# Nanobody design against a YCII-related protein

Target, a YCII-related protein from Alphaproteobacteria: MHYALLIHEPEAESYPEGEASPSWHAILDAHGQYGMQMGEAGVFVGGAGLKSATTATTVRVTPSGRTVHDGPFAETREQLGGLYMIDVPDLDAAIDWAKRLPIARNGSIEIRPMLPPPPQG

Starting nanobody: QVQLQESGGGLVQAGGSLRLSCAVSGITFPIDAFYWYRQAPGKQRELVAIISINGMAFYADSAKGRFTISRDNTKNTVYLQMDNLKPEDTAVYYCNARHDGDEYWGQGTQVTVSS

In silico complex, binder last:
């Protein structure tokens, strides 16, 4: 069963100097160890860290076409900072992995079941 | 047939460097993730490094700061740059590719580090 683990963090609060912050380097090191633990357990499918939400660009679909706006899709206290995709037996296993996921204080991990791959021809 | 071919192993003195390569044939898409494992004589196989399709990499503590995993998606090839090699790094190194829920293994390449 494939799940996405979506990592949301209060970016400015957690990393006041951006990628120069000591907290940024600490969390990256912790993710390195977490990634190895997932790899050793055979549950790692993929993942990506994302650049700051301040680098985001949003395209919106409107009745008259598509528009382009600077910034993330929504202004929130927490910003999407990255994701993992994992292969585990069930939601309880996905929750167990999410509980071990390195994350800044006041952050959250959203667990979403992934759609199956398209039928292969 | 998906095939993985490791190369770049050999005999090197302690403090030296080697670059391992692993080329994938039989798949035209970039591989989801590559893994490097190693197995020393009389020991269990251990995971050394992982790299995802977009270059997110993870390292075992024994490899951090000395080894660098990288990939070239146009050649479907993964590399392991091994610097400051130690006798403890002596092992057979195995390439592993994971793609679309399937797992593929290479035959292994011997790395021997003399003191």
């Amino acid at each position: 069963m494939h799940y996405a683990l979506l990592i949301h963090e209060p970016e400015a609060e957690s990393y006041p100097e951006g990628e120069a912050s000591p907290s940024w380097h600490a969390i990256l090191d912790a993710h390195g160890q977490y990634g190895m633990q997932m790899g050793e357990a055979g549950v790692f499918v993929g993942g990506a860290g994302l650049k700051s939400a301040t680098t985001a660009t949003t395209v919106r679909v409107t009745p008259s076409g598509r528009t382009v706006h600077d910034g993330p899709f929504a202004e929130t206290r927490e910003q999407l900072g990255g994701l993992y995709m994992i292969d585990v037996p069930d939601l309880d296993a996905a929750i167990d992995w999410a509980k071990r996921l390195p994350i800044a204080r006041n952050g959250s991990i959203e667990i979403r079941p992934m759609l199956p791959p398209p039928p292969q021809g | 047939q998906v095939q993985l071919q490791e190369s770049g192993g050999g005999l090197v003195q302690a403090g030296g460097s080697l670059r391992l390569s692993c080329a994938v044939s039989g798949i035209t898409f970039p591989i989801d993730a590559f893994y490097w494992y190693r197995q020393a004589p009389g020991k269990q196989r251990e995971l050394v490094a992982i790299i995802s399709i977009n270059g997110m990499a993870f390292y075992a503590d024994s490899a951090k700061g000395r080894f660098t995993i990288s990939r070239d998606n146009t050649k479907n090839t993964v590399y392991l740059q091994m610097d400051n090699l130690k006798p403890e790094d002596t092992a057979v190194y195995y390439c592993n590719a994971r793609h679309d829920g399937d797992e593929y293994w290479g035959q292994g390449t011997q790395v021997t580090v003399s003191s």

The site on the target combined a helical face (H31, G32, G35, M36, G39, E40), loop residues G42 and F44, and strand residues V45 to A48, Y84 and M85. Numbering is sequential along each chain, with no antibody scheme applied.

All structures and outcomes here were computed from predicted interfaces, and none was measured. Each round made several swaps in the nanobody and was compared with the parent sequence, meaning the best design up to that point.

## The helical face and F44

Round 1 made Y35V+I50M+Y59I. Binder Y35 had hydrogen-bonded to the backbone of target F44, I50 had rested on target M36 and F44, and Y59 had grazed M36. Checked in silico, the set looked like a binder downgrade. V35 lost steady contact and M50 traded target M36 for G39, while binder D32 settled against target V45. Valine cannot supply the tyrosine's hydrogen bond, which may explain part of the loss.

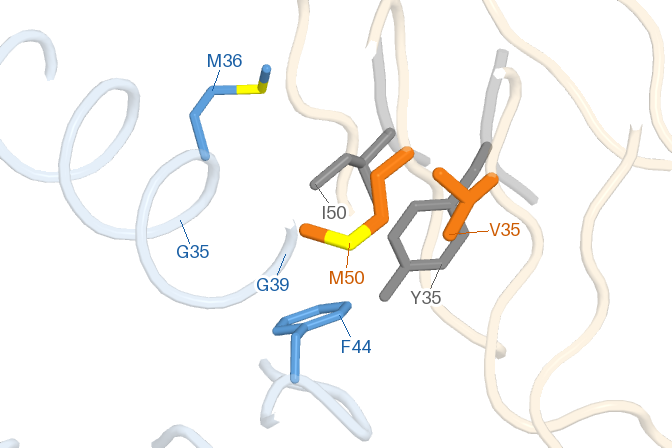
I50M and Y35V near target M36, G39 and F44, with old side chains gray, new ones orange and target residues blue. These views use one predicted model apiece and draw its polar contacts as dashes; the text goes by what most predictions agree on, which may be fewer bonds.

Round 2 tried D32S+A33E+Y35R+N54Q. Besides the Y35 hydrogen bond, the old residues had only brushed the target, D32 and A33 at V45 and N54 at G47 and A48. Our model suggested that these swaps hindered recognition. R35 bonded to the backbone of target G39 instead, and the other new side chains stayed peripheral. The glutamate's charge may have been poorly suited to lying beside target F44 and V45.

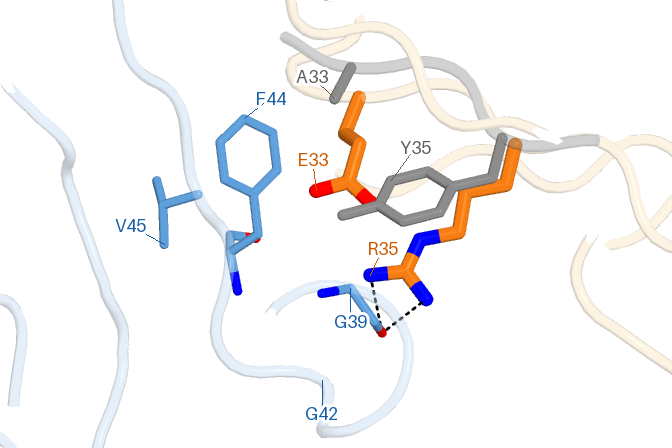
Y35R and A33E near target G39, F44 and V45.

Round 3 combined Y35R+N54L+M56L+F58K. Along with positions 35 and 54, it changed binder M56, which lay on target G47 and A48, and F58, which covered target G32, G35, M36 and F44. The variant was predicted to be much the weaker binder, and the model could not place it reliably. Glycines leave a helix surface open to a flat ring, so a flexible, charged lysine was probably a poor substitute.

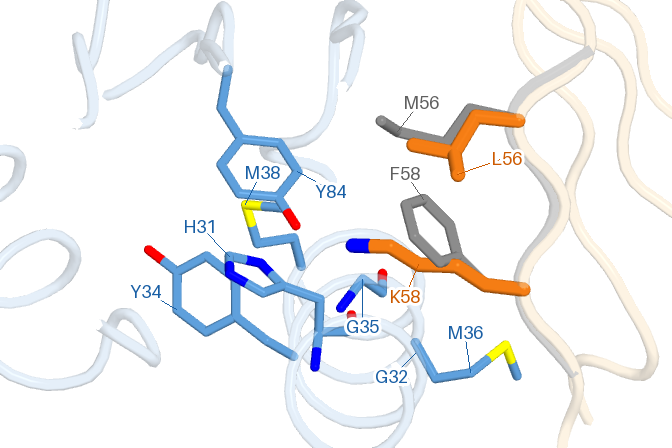
F58K and M56L overlaid on the parent's pose, near target G32, G35, M36 and Y84.

Round 4 was Y35S+S52H+R98N. Binder Y35 and S52 had both met target F44, and R98 had skimmed target G39 and G42. In silico this looked like a large downgrade, with no dependable docking position. Serine was probably too short to stand in for tyrosine, although the other swaps could have contributed.

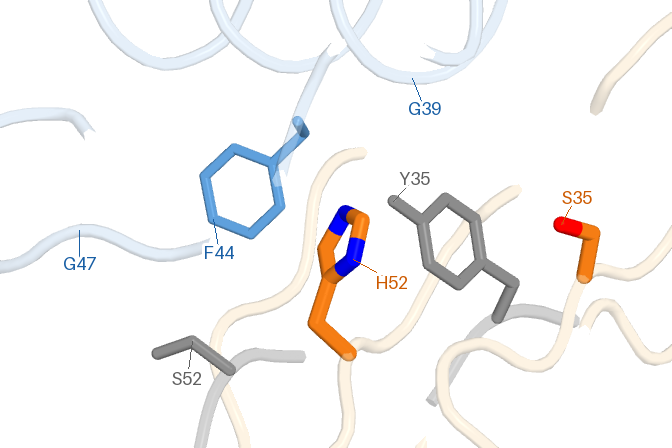
S52H and Y35S near target G39, F44 and G47.

Round 5 introduced A33G+Y35N+F58S, replacing the alanine near target V45, the tyrosine bonded to F44 and the ring over the helix. Our model suggested that recognition suffered badly, and it settled on no trustworthy complex. Exchanging both aromatics for small polar residues likely removed too much buried surface.

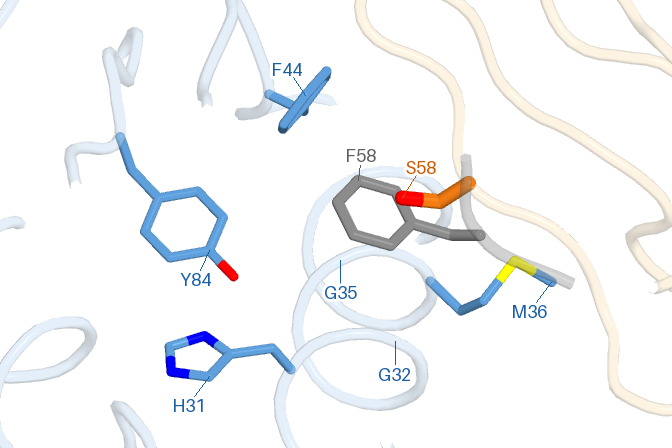
F58S near target G32, G35, M36 and F44.

Round 6 made S52Y+Y59T+R98N. Binder S52 had sat against target F44, while Y59 and R98 had touched the site only lightly. The variant was predicted to bind far more weakly than the parent sequence, and its placement was uncertain. The old contacts did not explain so large a drop, though R98N was shared with round 4.

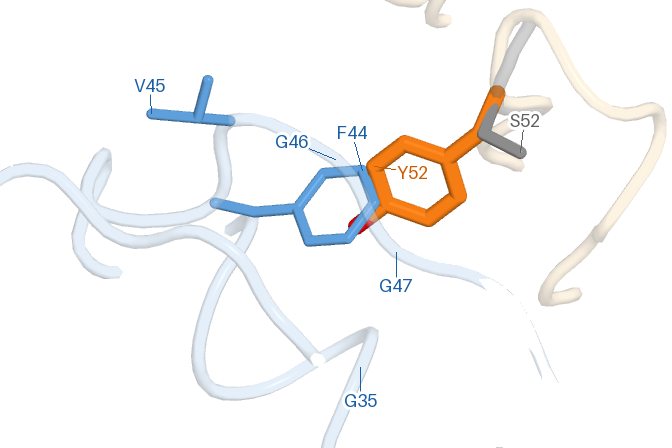
S52Y overlaid on the parent's pose, near target F44, V45, G46 and G47.

## The strand and its flanking contacts

Round 7 tested A33L+G55W+E103Q. Binder A33 had only just reached target V45, and G55 and E103 had no lasting contact. Checked in silico, it looked like a binder upgrade, and it became the parent sequence. L33 now rested on target F44 and V45, and binder M56 picked up target Y84. Leucine plausibly filled hydrophobic space that alanine left open. W55 and Q103 made no steady contact, but indirect effects could not be excluded.

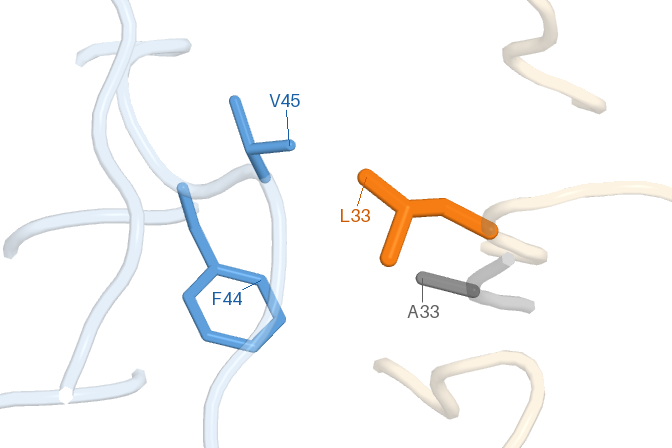
A33L beside target F44 and V45.

Round 8 applied F29I+S52T+F58I to the new parent. Binder F29 had leaned on target Q120, S52 on F44, and F58 on the helix and F44. Our model suggested that recognition was greatly hindered. I29 lost Q120, T52 kept F44, and I58 no longer reached G32. Binder I50 also came off target M36, and M56 off A48 and Y84. A branched side chain may have been unable to seat the loop as the ring had.

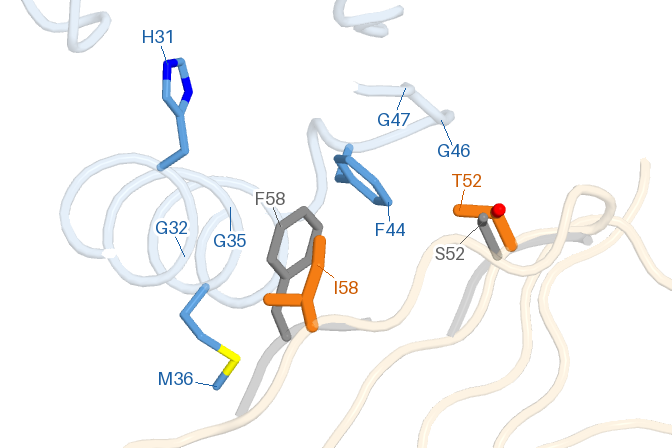
F58I and S52T near target G32, G35, M36 and F44.

Round 9 was F29V+I50E+N54Y+D100S. In the parent, I50 touched target M36, G39 and F44, N54 hydrogen-bonded to the target G47 backbone, and F29 and, faintly, D100 met target Q120. The variant was predicted to be a far weaker binder and had no reliable binding mode. Burying a carboxylate against methionine and phenylalanine was a likely cost.

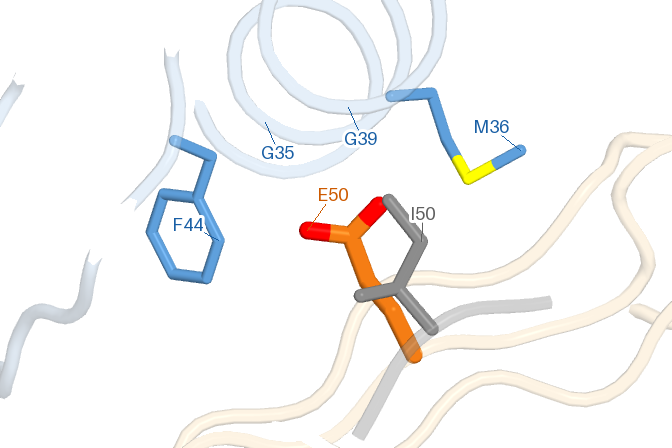
I50E near target M36, G39 and F44.

Round 10 tried T28S+S52Y+A57R. Of these binder residues only S52 had held a contact, with target F44. In silico it looked like a wash, and the parent sequence stayed. Y52 extended over target F44 and G46, while S28 and R57 stayed clear. Tyrosine could evidently fit here, which pointed to Y59T or R98N as the trouble in round 6.

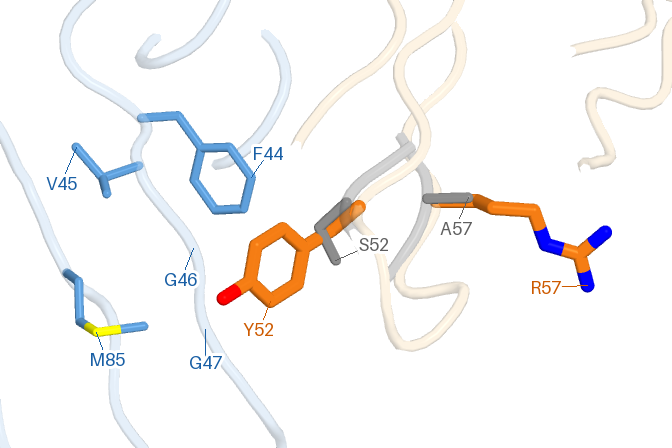
S52Y and A57R near target F44, G46 and G47.

Round 11 combined L33K+F58W+R98N+D100T. Binder L33 had covered target F44 and V45, F58 had lain on the helix, and R98 and D100 had been marginal. Our model suggested a severe loss of recognition and offered no convincing complex. Tryptophan may have been too bulky and lysine too polar, but R98N again confounded the reading.

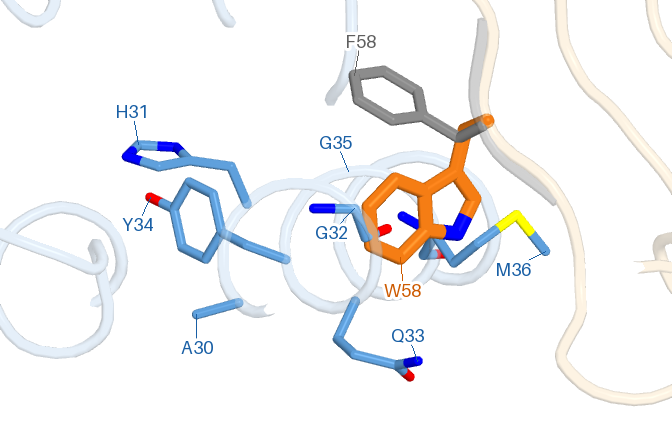
F58W overlaid on the parent's pose, near target H31, G32, G35 and M36.

Round 12 made I50L+S52G+Y59S+D100K. Binder I50 had spanned target M36, G39 and F44, S52 had met F44, and Y59 and D100 had grazed M36 and Q120. The variant was predicted to be the weaker binder. L50 kept only F44, G52 hardly reached it, and K100 drifted from Q120. Since leucine is as hydrophobic as isoleucine, shape probably mattered at position 50.

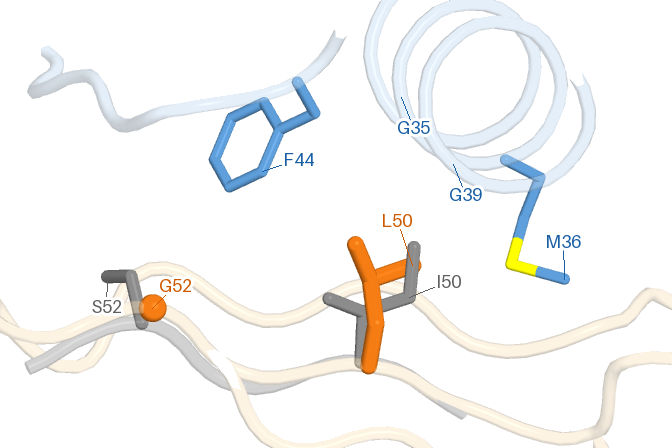
I50L and S52G near target M36, G39 and F44.

## CDR2 and its neighbors along F44 to A48

Round 13 tested S52Y+N54D+A57R. Binder S52 had touched target F44, N54 had bonded to the G47 backbone, and A57 had no steady contact. Checked in silico, it looked about level with the parent sequence and was not kept. Y52 again covered target F44 and G46, but D54 lost the hydrogen bond and binder L33 slipped off target V45. Gains and losses may have cancelled.

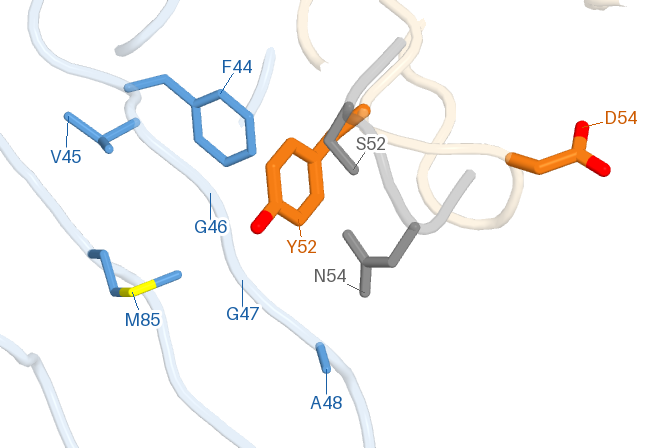
S52Y and N54D near target F44, G46, G47 and A48.

Round 14 was I50S+M56I+F58M. Binder I50 and F58 had shared target M36 and F44, and M56 had stretched across target F44, G47, A48 and Y84. Our model suggested that recognition was sharply reduced, leaving no credible placement. Shrinking or reshaping these neighbors together probably broke up the hydrophobic cluster around F44.

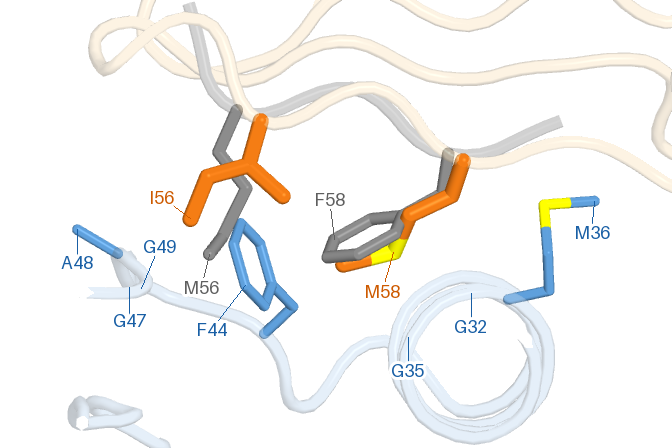
M56I and F58M near target G35, M36, F44, G47 and A48.

Round 15 introduced F29E+S52Y+I53G+A57R. Binder F29 had touched target Q120 and S52 had touched F44, while I53 and A57 had no stable partners. The variant was predicted to be the stronger binder and became the parent sequence. Y52 covered target F44, V45 and G46. Binder W55 took over the G47 backbone bond from N54 and rested on target A48, while E29 let go of Q120.

S52Y and A57R had appeared together in rounds 10 and 13 without a net gain, so F29E or I53G probably mattered. Glycine may have let CDR2 bend toward the strand, though no variant isolated it.

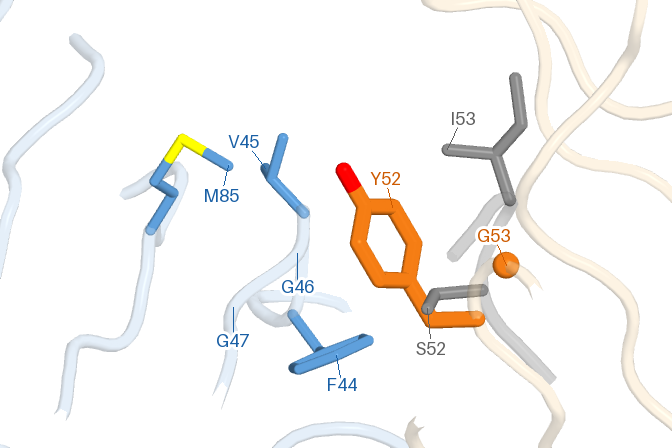
S52Y and I53G near target F44, V45, G46 and G47.

Round 16 applied F34M+Y52H+Q103E to that parent. Only Y52 had been in steady contact, along target F44 to G46. In silico this looked like a binder downgrade. H52 gained a bond to the target G47 backbone but lost V45, and binder Y35 lost its contact with target G39. The contacts did not single out a cause, and F34M could have acted through the nanobody's own core.

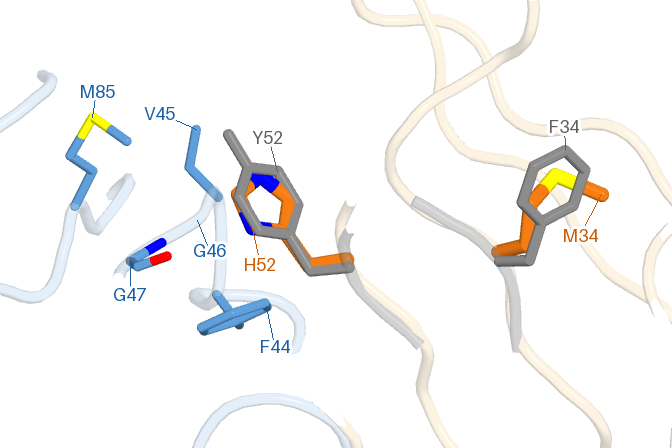
Y52H and F34M near target F44, V45, G46 and G47.

Round 17 tried L33N+Y52D+W55G. Binder L33 and Y52 had both covered target F44 and V45, and W55 had engaged target G47 and A48. Our model suggested that recognition was essentially unaffected, so the parent sequence stayed. N33 and D52 kept contact with F44 and hydrogen-bonded to the target backbone at V45 and G47, respectively. G55 lost contact, as did binder Y35 with target G39 and M56 with Y84. The new bonds may have offset the lost packing.

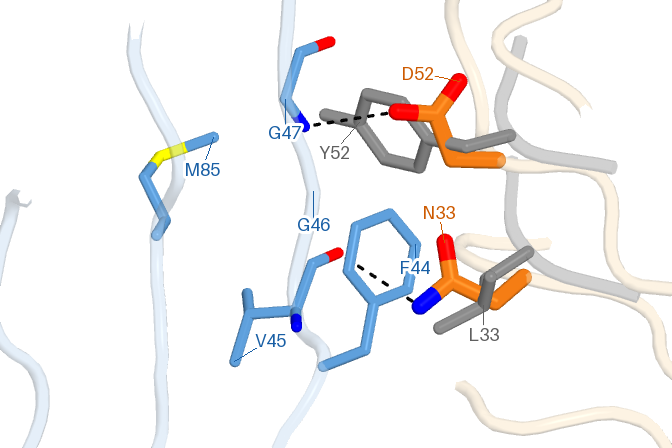
Y52D and L33N near target F44, V45 and G47.

## The whole interface

The best design was the round 15 variant, carrying F29E+A33L+S52Y+I53G+G55W+A57R+E103Q. It was predicted to bind far better than the starting nanobody, with a confidently modelled interface.

Final sequence: QVQLQESGGGLVQAGGSLRLSCAVSGITEPIDLFYWYRQAPGKQRELVAIIYGNWMRFYADSAKGRFTISRDNTKNTVYLQMDNLKPEDTAVYYCNARHDGDQYWGQGTQVTVSS

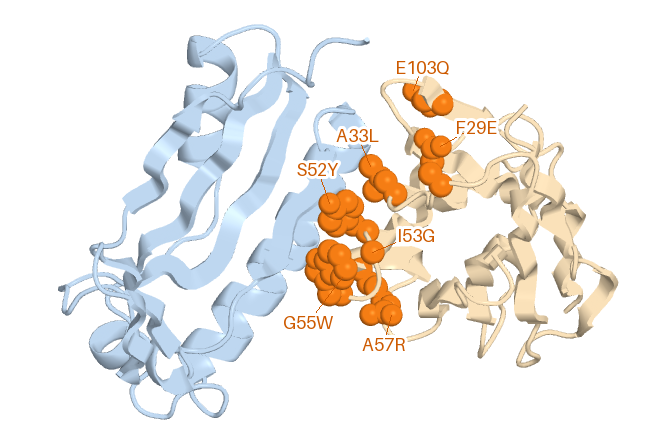
The final complex, with the target pale blue, the binder pale orange and side chains that differ from the start as orange spheres.

The predictions favored a hydrophobic cluster over the target's glycine-rich helix and F44. Binder F58 lay across target G32, G35, M36 and F44, supported by I50 on M36, Y35 on G39 and the untested framework residue L47 on M36, G39 and E40. Every set that replaced Y35, I50 or F58 was predicted to bind less well, even with similar side chains, although none was changed alone.

Along the strand, the predictions favored L33 and Y52 over target F44 and V45, W55 at G47 and A48, and M56 reaching Y84, in a design with glycine at binder position 53. This edge appeared more tolerant, since short polar residues at 33 and 52 that bonded to the target backbone did about as well in combination.

The predictions argued against charged or small residues at binder positions 35, 50 and 58, and against changing the shape of the ring at 58. They also advised caution with R98N and with swaps at M56, which appeared only in variants that could not be placed reliably.